A nanobody against the ElaA protein from Psychrobacillus

The target is the ElaA protein from Psychrobacillus, possibly a single domain of it, and the binder is a nanobody; residues in both are numbered sequentially along the chains shown.

Target sequence: MVTELLKFQEFSIERLYEVLKLRVDVFVIEQNCAYPELDAFDQYAMHLLFIEQDEVIAYSRIFPPGEMYEECTIGRVIVKEKARGKGLAKQLMQKSIDEAERLWGVDRIKICAQSHLENLYSSLGFECTSDEFLEDGIPHIYMIRKKHSN

Starting nanobody sequence: QVQLQESGGGLVQAGGSLRLSCAASGGTDHLEAMAWFRQAPGKAREFAAGIRVSSGRTDYEDSVKGRFTISRDNAKNTMYLQMNSLKPEDTAVYYCAASLRLGGPFAFIERIMDYWGKGTQVTVSS

This is the structural model for those sequences.
Amino acid sequence: MVTELLKFQEFSIERLYEVLKLRVDVFVIEQNCAYPELDAFDQYAMHLLFIEQDEVIAYSRIFPPGEMYEECTIGRVIVKEKARGKGLAKQLMQKSIDEAERLWGVDRIKICAQSHLENLYSSLGFECTSDEFLEDGIPHIYMIRKKHSN
Amino acid sequence: QVQLQESGGGLVQAGGSLRLSCAASGGTDHLEAMAWFRQAPGKAREFAAGIRVSSGRTDYEDSVKGRFTISRDNAKNTMYLQMNSLKPEDTAVYYCAASLRLGGPFAFIERIMDYWGKGTQVTVSS
Repeated sequence: MVTELLKFQEFSIERLYEVLKLRVDVFVIEQNCAYPELDAFDQYAMHLLFIEQDEVIAYSRIFPPGEMYEECTIGRVIVKEKARGKGLAKQLMQKSIDEAERLWGVDRIKICAQSHLENLYSSLGFECTSDEFLEDGIPHIYMIRKKHSN
Repeated sequence: QVQLQESGGGLVQAGGSLRLSCAASGGTDHLEAMAWFRQAPGKAREFAAGIRVSSGRTDYEDSVKGRFTISRDNAKNTMYLQMNSLKPEDTAVYYCAASLRLGGPFAFIERIMDYWGKGTQVTVSS
């Protein structure tokens, strides 16, 4: 398994298409949720890819502080169905956290998480900071992870 | 759900002043940005002024810089627009908007605004 961290401009055309198709397949089609998933912020994000046999099997989108929220944020978290059940979601999030800390020295990460994933994100040190709310009919919570002091 | 209610619009002579208010209610704890947009007769709705909720950082459309001042009272969840030296060209419906996200390098863009008020009319007579 190969890990790549890309700026938008570092994508090949083919890899970019693959990633965007994967996002639409999961967040629009699989979740049966019609919305503009391509939101024009991809140009300003880092993109983390887990690649196996030249295929993207897991993906996340990472924003520096001051772009999406005042805090750094991680979103668009995907593990392909065929790769699920192998702990890759936790590995992807941990790598996303590590890269955000390396790139920007962040001490806080804010996410907008689907409520049913609270236990996964709690295992990574995220704590819930909101009541549950609906976004496009799906329950969500905000969570924040604070960097521990050395 | 966040609800936005504008007030303070009206008729004023050129050179005069008005202060618009936008009261936010509902689930306001995670708002990242608030802004005023305006729509003049026969024109598209456009950005006028914006404020980041947490930092208080402001931004203005060029034609209103130095005349308009945006501010926010965090305790009251109320945003204000002080409009001085008003011109007939400022005649528009003024809309309050709020977002759960910052605009990134495109701060205060219309498509990222999650909530909108009904608008308040400002008419500047010559």

The structures, contacts and rankings described here are all computed by a structure prediction model, not measured, and may not reflect real binding.

Trial 1. The first swap was leucine 102 to isoleucine, in the nanobody's third binding loop (CDR3). It ranked about the same as the start, which remained the working design. Leu102 packed against the target's Gly66, Tyr69 and Glu70, and its backbone hydrogen-bonded to the backbone of Met68. Ile102 kept all of this, plausibly because the two side chains are equally greasy and nearly equal in size.

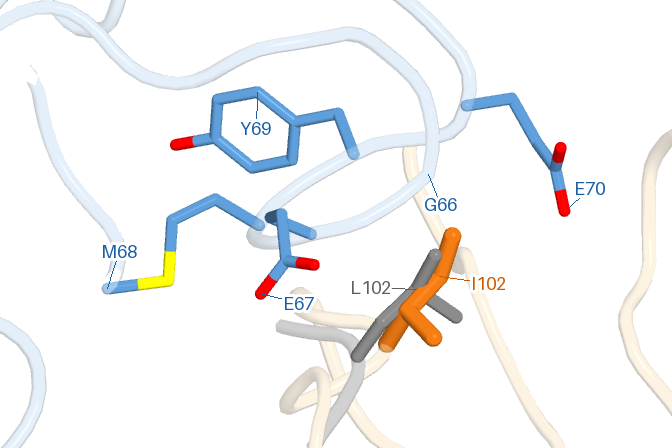
Close-up of leucine 102 to isoleucine, with the old side chain in gray, the new one in orange and the target's Gly66, Glu67, Met68, Tyr69 and Glu70 in blue. Dashes in these pictures mark polar contacts in a single prediction; the text goes by what most predictions agree on, which may be fewer bonds.

Trial 2. Next came glutamate 32 to arginine, in the first binding loop (CDR1). The variant ranked far worse and was dropped. Glu32 had packed on the target's Tyr69 and formed a salt bridge with its Lys110, despite sitting close to the acidic Glu70 and Glu71. With arginine, the model no longer gave a trustworthy placement of the nanobody. The likely trouble is charge: arginine would repel Lys110 where glutamate had paired with it.

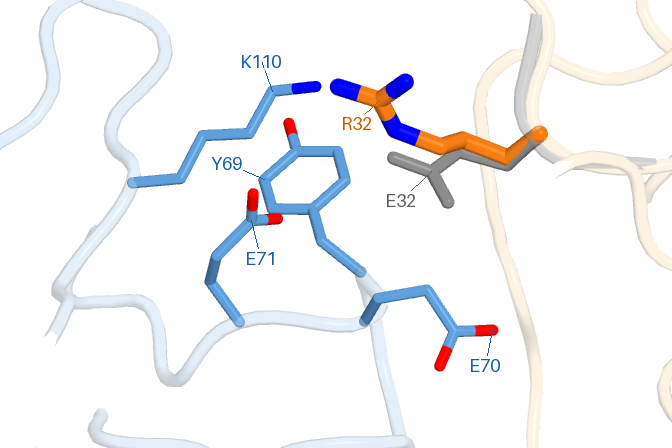
Close-up of glutamate 32 to arginine, the variant laid onto the earlier design's pose, with the target's Tyr69, Glu70, Glu71 and Lys110.

Trial 3. Two CDR3 swaps were made together: leucine 100 to glycine and proline 105 to valine. The pair ranked far worse, so the working design was unchanged. Leu100 had made only slight contact with the target's Tyr69 and Tyr142, while Pro105 had packed on Tyr44. Neither new residue could be placed reliably. Glycine may have loosened the loop, but the trial cannot say which swap did the harm.

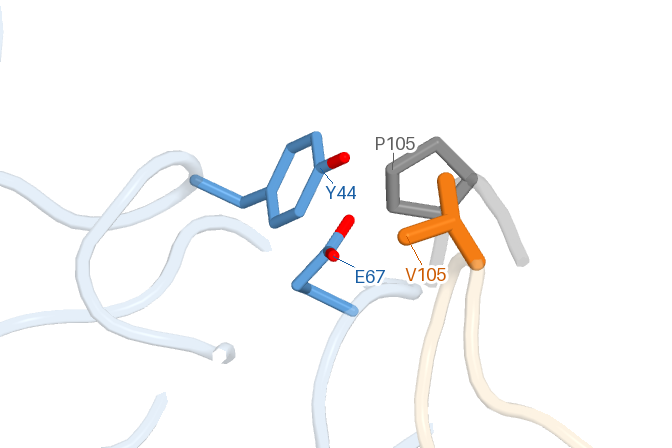
Close-up of proline 105 to valine, with the target's Tyr44 and Glu67.

Trial 4. Glycine 103 to histidine, again in CDR3, was tried alone. It ranked far worse and was not kept. Gly103 had lightly touched the target's Phe41 and Glu67, and after the swap the predicted pose was unreliable. Glycine has no side chain, so the probable difficulty is finding room for a bulky ring at this close point of the interface.

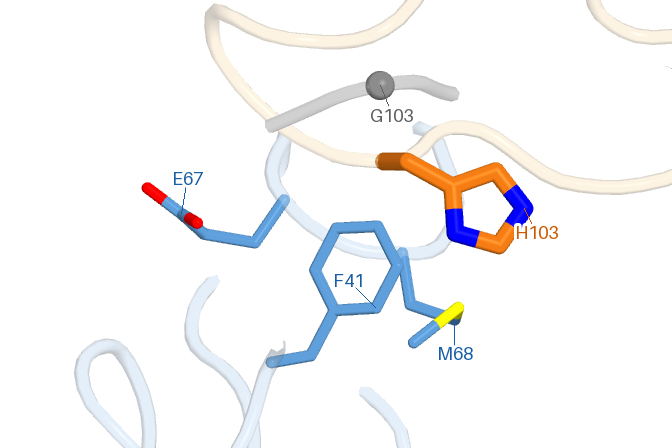
Close-up of glycine 103 to histidine, the variant laid onto the earlier design's pose, with the target's Phe41, Glu67 and Met68.

Trial 5. Arginine 111 to isoleucine changed the far end of CDR3. The result ranked far worse, and the working design stood. The side chain of Arg111 had hydrogen-bonded to the backbone of the target's Asp39. Isoleucine cannot make such a bond, which may be why the model lost confidence in the whole pose.

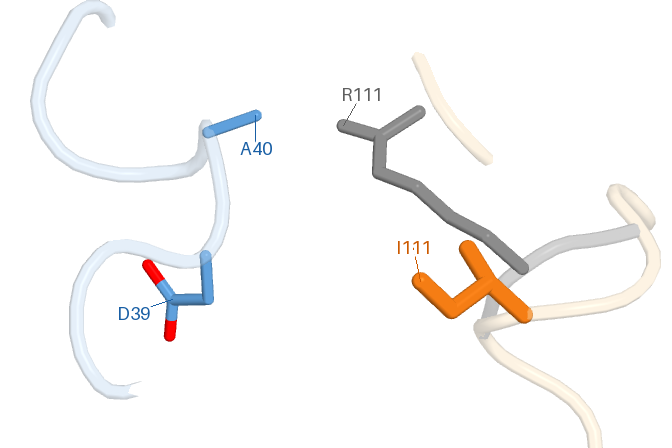
Close-up of arginine 111 to isoleucine, with the target's Asp39 and Ala40.

Trial 6. Serine 54 to lysine, in the second binding loop (CDR2), was combined with phenylalanine 106 to tyrosine in CDR3. Together they ranked better than the start, and both were carried forward. Ser54 had packed on the target's Glu70; Lys54 still did, and added a salt bridge with Glu71, though it also lay near the like-charged Lys110. Phe106 had packed on Tyr44; Tyr106 packed on Ala40, Phe41 and Tyr44 and hydrogen-bonded through its side chain to the backbone of Ala40. Opposite charge at one site and an added hydroxyl at the other both look helpful, but their shares cannot be separated.

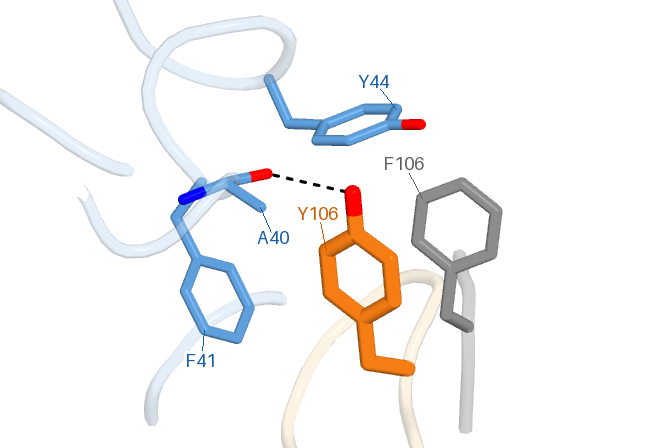
Close-up of phenylalanine 106 to tyrosine, with the target's Ala40, Phe41 and Tyr44.

Trial 7. Starting now from the design with Lys54 and Tyr106, arginine 52 to leucine in CDR2 was paired with tyrosine 106 to threonine in CDR3. This ranked far worse and was rejected. Arg52 had only brushed the target's Gly66 and Glu70, whereas Tyr106 had its packing and its hydrogen bond to Ala40. No dependable pose remained. Threonine lacks the aromatic ring that packed here, a likely part of the loss, though the leucine may have contributed.

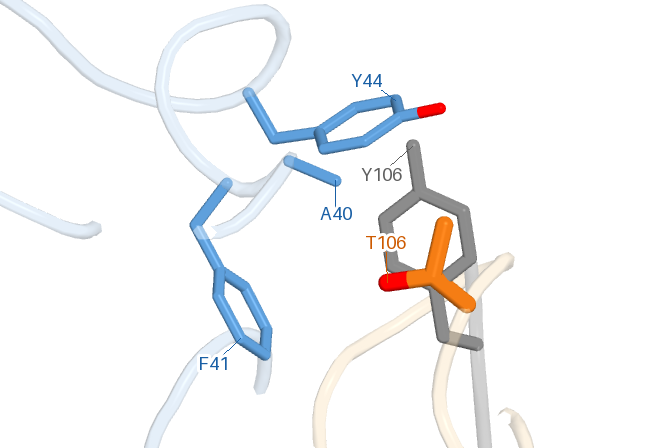
Close-up of tyrosine 106 to threonine, with the target's Ala40, Phe41 and Tyr44.

Trial 8. Leucine 102 to isoleucine was tried again, this time in the improved background. Once more the two ranked about level, and leucine stayed. In this background Leu102 also packed on the target's Met68. Isoleucine gave up that packing but held on to Gly66, Tyr69, Glu70 and the backbone hydrogen bond to Met68. The similarity of the two side chains again seems to explain the small effect.

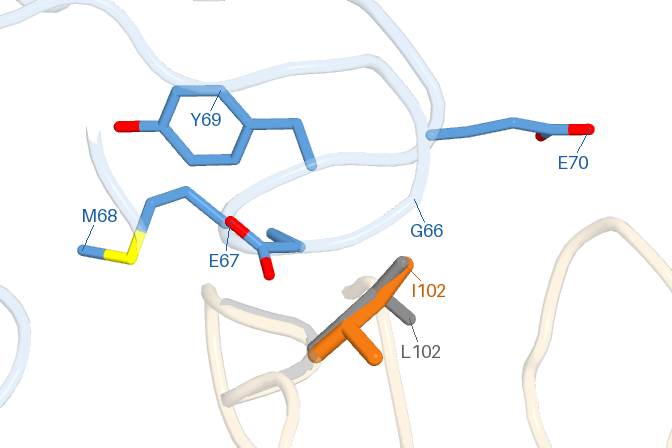
Close-up of leucine 102 to isoleucine in the later background, with the target's Gly66, Glu67, Met68, Tyr69 and Glu70.

Trial 9. Two CDR3 swaps followed, glycine 104 to threonine and arginine 111 to asparagine. The double variant ranked far worse, leaving the working design as it was. Gly104 had joined its backbone to that of the target's Glu67 by a hydrogen bond; Arg111 by now made only slight contact with Asp39. Neither replacement had a reliable position. A branched side chain at 104 might disturb the backbone pairing, but the two changes were not tested apart.

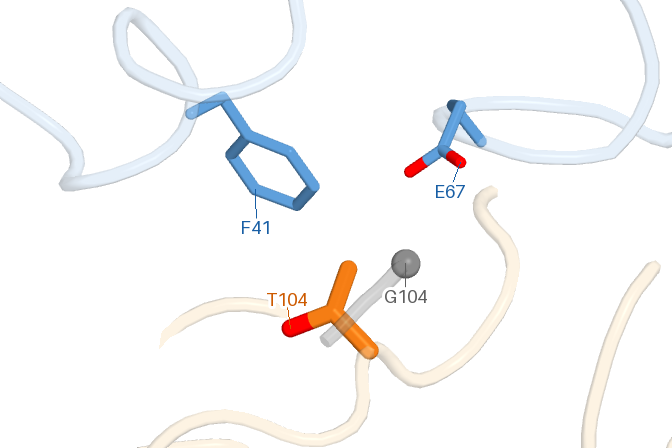
Close-up of glycine 104 to threonine, with the target's Phe41 and Glu67.

Trial 10. Arginine 101 to threonine was joined with glycine 104 to serine, both in CDR3. This pair also ranked far worse and went no further. Thr101 still packed on the target's Met68, and on Tyr69 as well. Ser104, however, held no steady contact, so the backbone hydrogen bond to Glu67 was gone, and Tyr106 lost both its hydrogen bond to and its packing on Ala40. The losses point towards position 104, where even a small side chain may be unwelcome, without proving it.

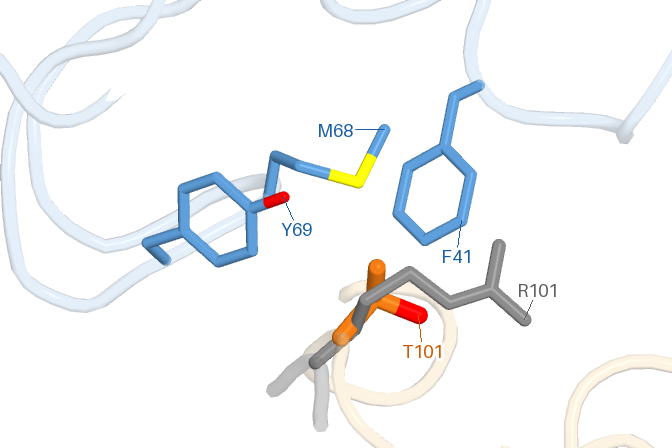
Close-up of arginine 101 to threonine, with the target's Phe41, Met68 and Tyr69.

Trial 11. Glutamate 32 to glutamine changed little but the charge. It nevertheless ranked far worse, and glutamate was retained. Gln32 kept the packing on the target's Tyr69 and the side-chain hydrogen bond to the backbone of Glu70. What disappeared was the salt bridge with Lys110, along with the crowding of like charges near Glu70 and Glu71. The negative charge facing Lys110 therefore appears to matter more than the repulsion it brings.

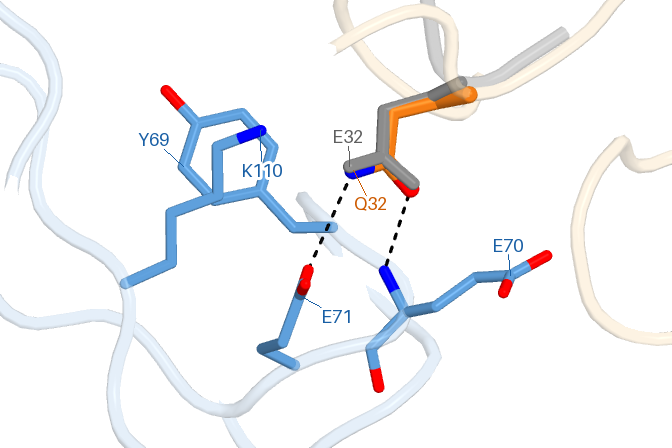
Close-up of glutamate 32 to glutamine, with the target's Tyr69, Glu70, Glu71 and Lys110.

Trial 12. Arginine 101 to proline was made on its own. It ranked far worse, so arginine remained. Arg101 had packed on the target's Met68, and the proline variant had no pose the model could support. Proline restricts the backbone, and a changed loop shape is a reasonable suspicion.

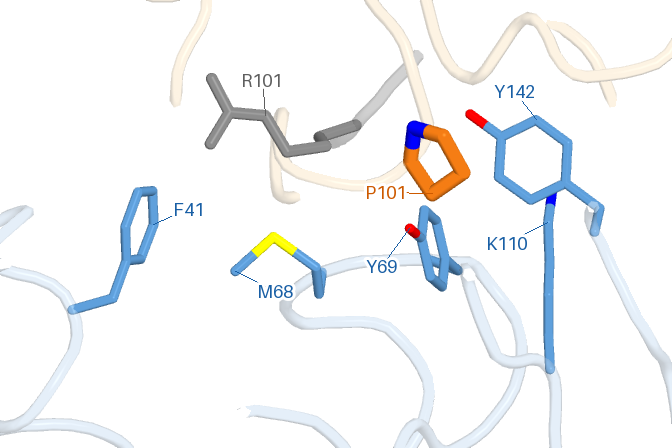
Close-up of arginine 101 to proline, the variant laid onto the earlier design's pose, with the target's Phe41, Met68, Tyr69, Lys110 and Tyr142.

Trial 13. Histidine 30 to aspartate in CDR1 was combined with leucine 100 to histidine in CDR3. The combination ranked worse, a plain drop rather than a collapse, and was set aside. His30 had hydrogen-bonded to the target's Lys110 and to the backbone of Thr129, and packed on Thr129 and Tyr142. Asp30 kept only the Tyr142 packing. Residue 100 grazed Tyr69 and Tyr142 before and after, while Tyr106 lost its hydrogen bond to Ala40. The smaller aspartate probably reaches less of this surface, though the histidine at 100 cannot be cleared of blame.

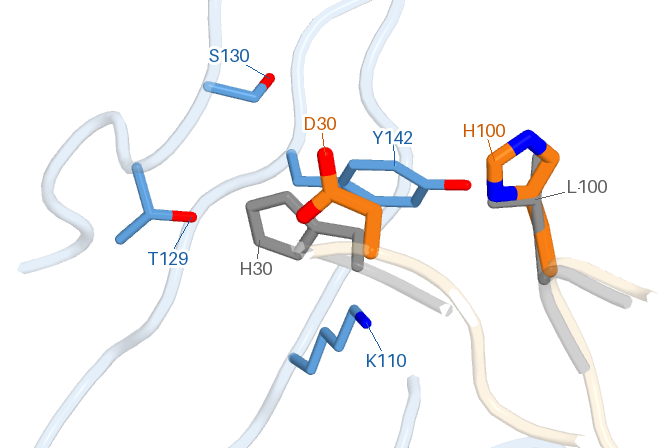
Close-up of histidine 30 to aspartate and leucine 100 to histidine, with the target's Lys110, Thr129, Ser130 and Tyr142.

Trial 14. Arginine 101 to valine and proline 105 to tyrosine were introduced together in CDR3. They ranked about the same as the working design, which was kept. Val101 still packed on the target's Met68, and Tyr105 still packed on Tyr44. Elsewhere, Arg52 gained a salt bridge with Glu70 and Ser55 a hydrogen bond to it. Preserved packing may account for the tolerance; why the extra contacts brought no gain is not evident.

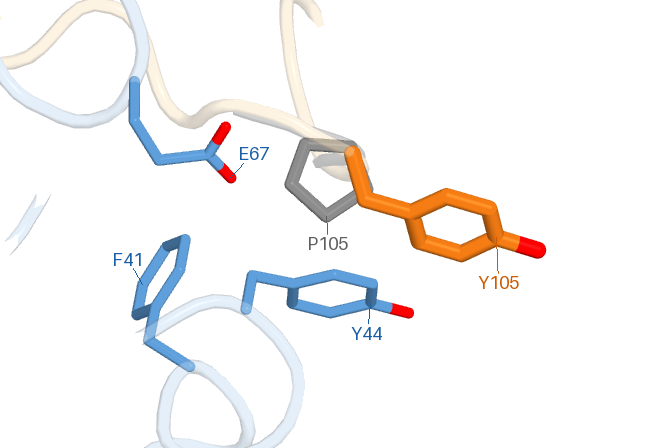
Close-up of proline 105 to tyrosine, with the target's Phe41, Tyr44 and Glu67.

Trial 15. Serine 55 to threonine, in CDR2, was a single swap. It ranked better, and Thr55 joined Lys54 and Tyr106 in the working design. Ser55 had made only marginal contact with the target's Glu70, whereas Thr55 packed on it, and the neighboring Arg52 formed a salt bridge with the same residue. Threonine's additional methyl group offers a simple explanation for the fuller packing.

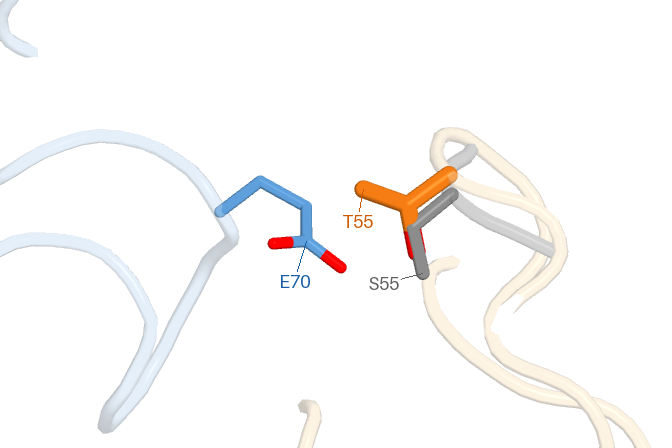
Close-up of serine 55 to threonine, with the target's Glu70.

Trial 16. Leucine 102 to phenylalanine was then tested in the design carrying Thr55. It ranked far worse and was discarded. Leu102 had packed on the target's Gly66, Met68, Tyr69 and Glu70 and held the backbone hydrogen bond to Met68; with phenylalanine, no credible pose emerged. Since isoleucine was tolerated here, the larger aromatic ring is probably too big for the space.

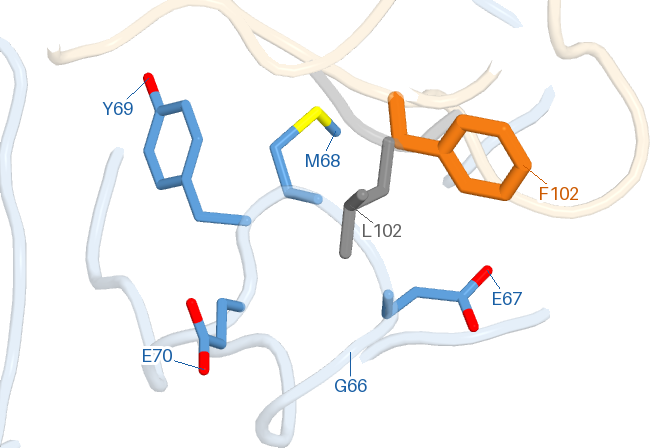
Close-up of leucine 102 to phenylalanine, with the target's Gly66, Glu67, Met68, Tyr69 and Glu70.

The best design overall was the one reached in trial 15, with serine 54 to lysine, serine 55 to threonine and phenylalanine 106 to tyrosine. It ranked far better than the start, and its predicted interface is confident.

Final nanobody sequence: QVQLQESGGGLVQAGGSLRLSCAASGGTDHLEAMAWFRQAPGKAREFAAGIRVKTGRTDYEDSVKGRFTISRDNAKNTMYLQMNSLKPEDTAVYYCAASLRLGGPYAFIERIMDYWGKGTQVTVSS

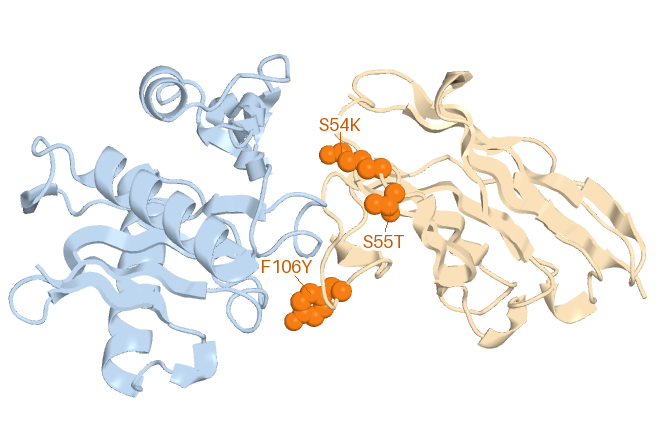
The whole final complex, with the target in pale blue, the binder in pale orange and the side chains that differ from the start, at positions 54, 55 and 106, as orange spheres.

What this target wants from a binder, as far as the predictions go, is charge in the right places around a closely fitted CDR3. The clearest case is binder position 32, which favors a negative side chain facing the target's Lys110; neither arginine nor neutral glutamine served. Across from the acidic Glu70 and Glu71, CDR2 seems suited to a positive residue at 54, beside Arg52, and to threonine at 55. Only the threonine was proven alone.

In CDR3, position 102 favors a mid-sized greasy side chain: leucine or isoleucine, not phenylalanine. Position 106 appears to favor tyrosine, which can both pack by Phe41 and Tyr44 and hydrogen-bond to Ala40, although it was only ever changed alongside another residue. Glycine is best left at 103, and probably at 104, where both replacements failed in company with other swaps. Position 101 tolerated valine alongside tyrosine at 105, but not proline. Arg111 should not become isoleucine, and His30 is safer kept than exchanged for aspartate. The predictions thus favor small, chemically matched changes at the edges of this interface, and caution against adding bulk or reversing charge at its center.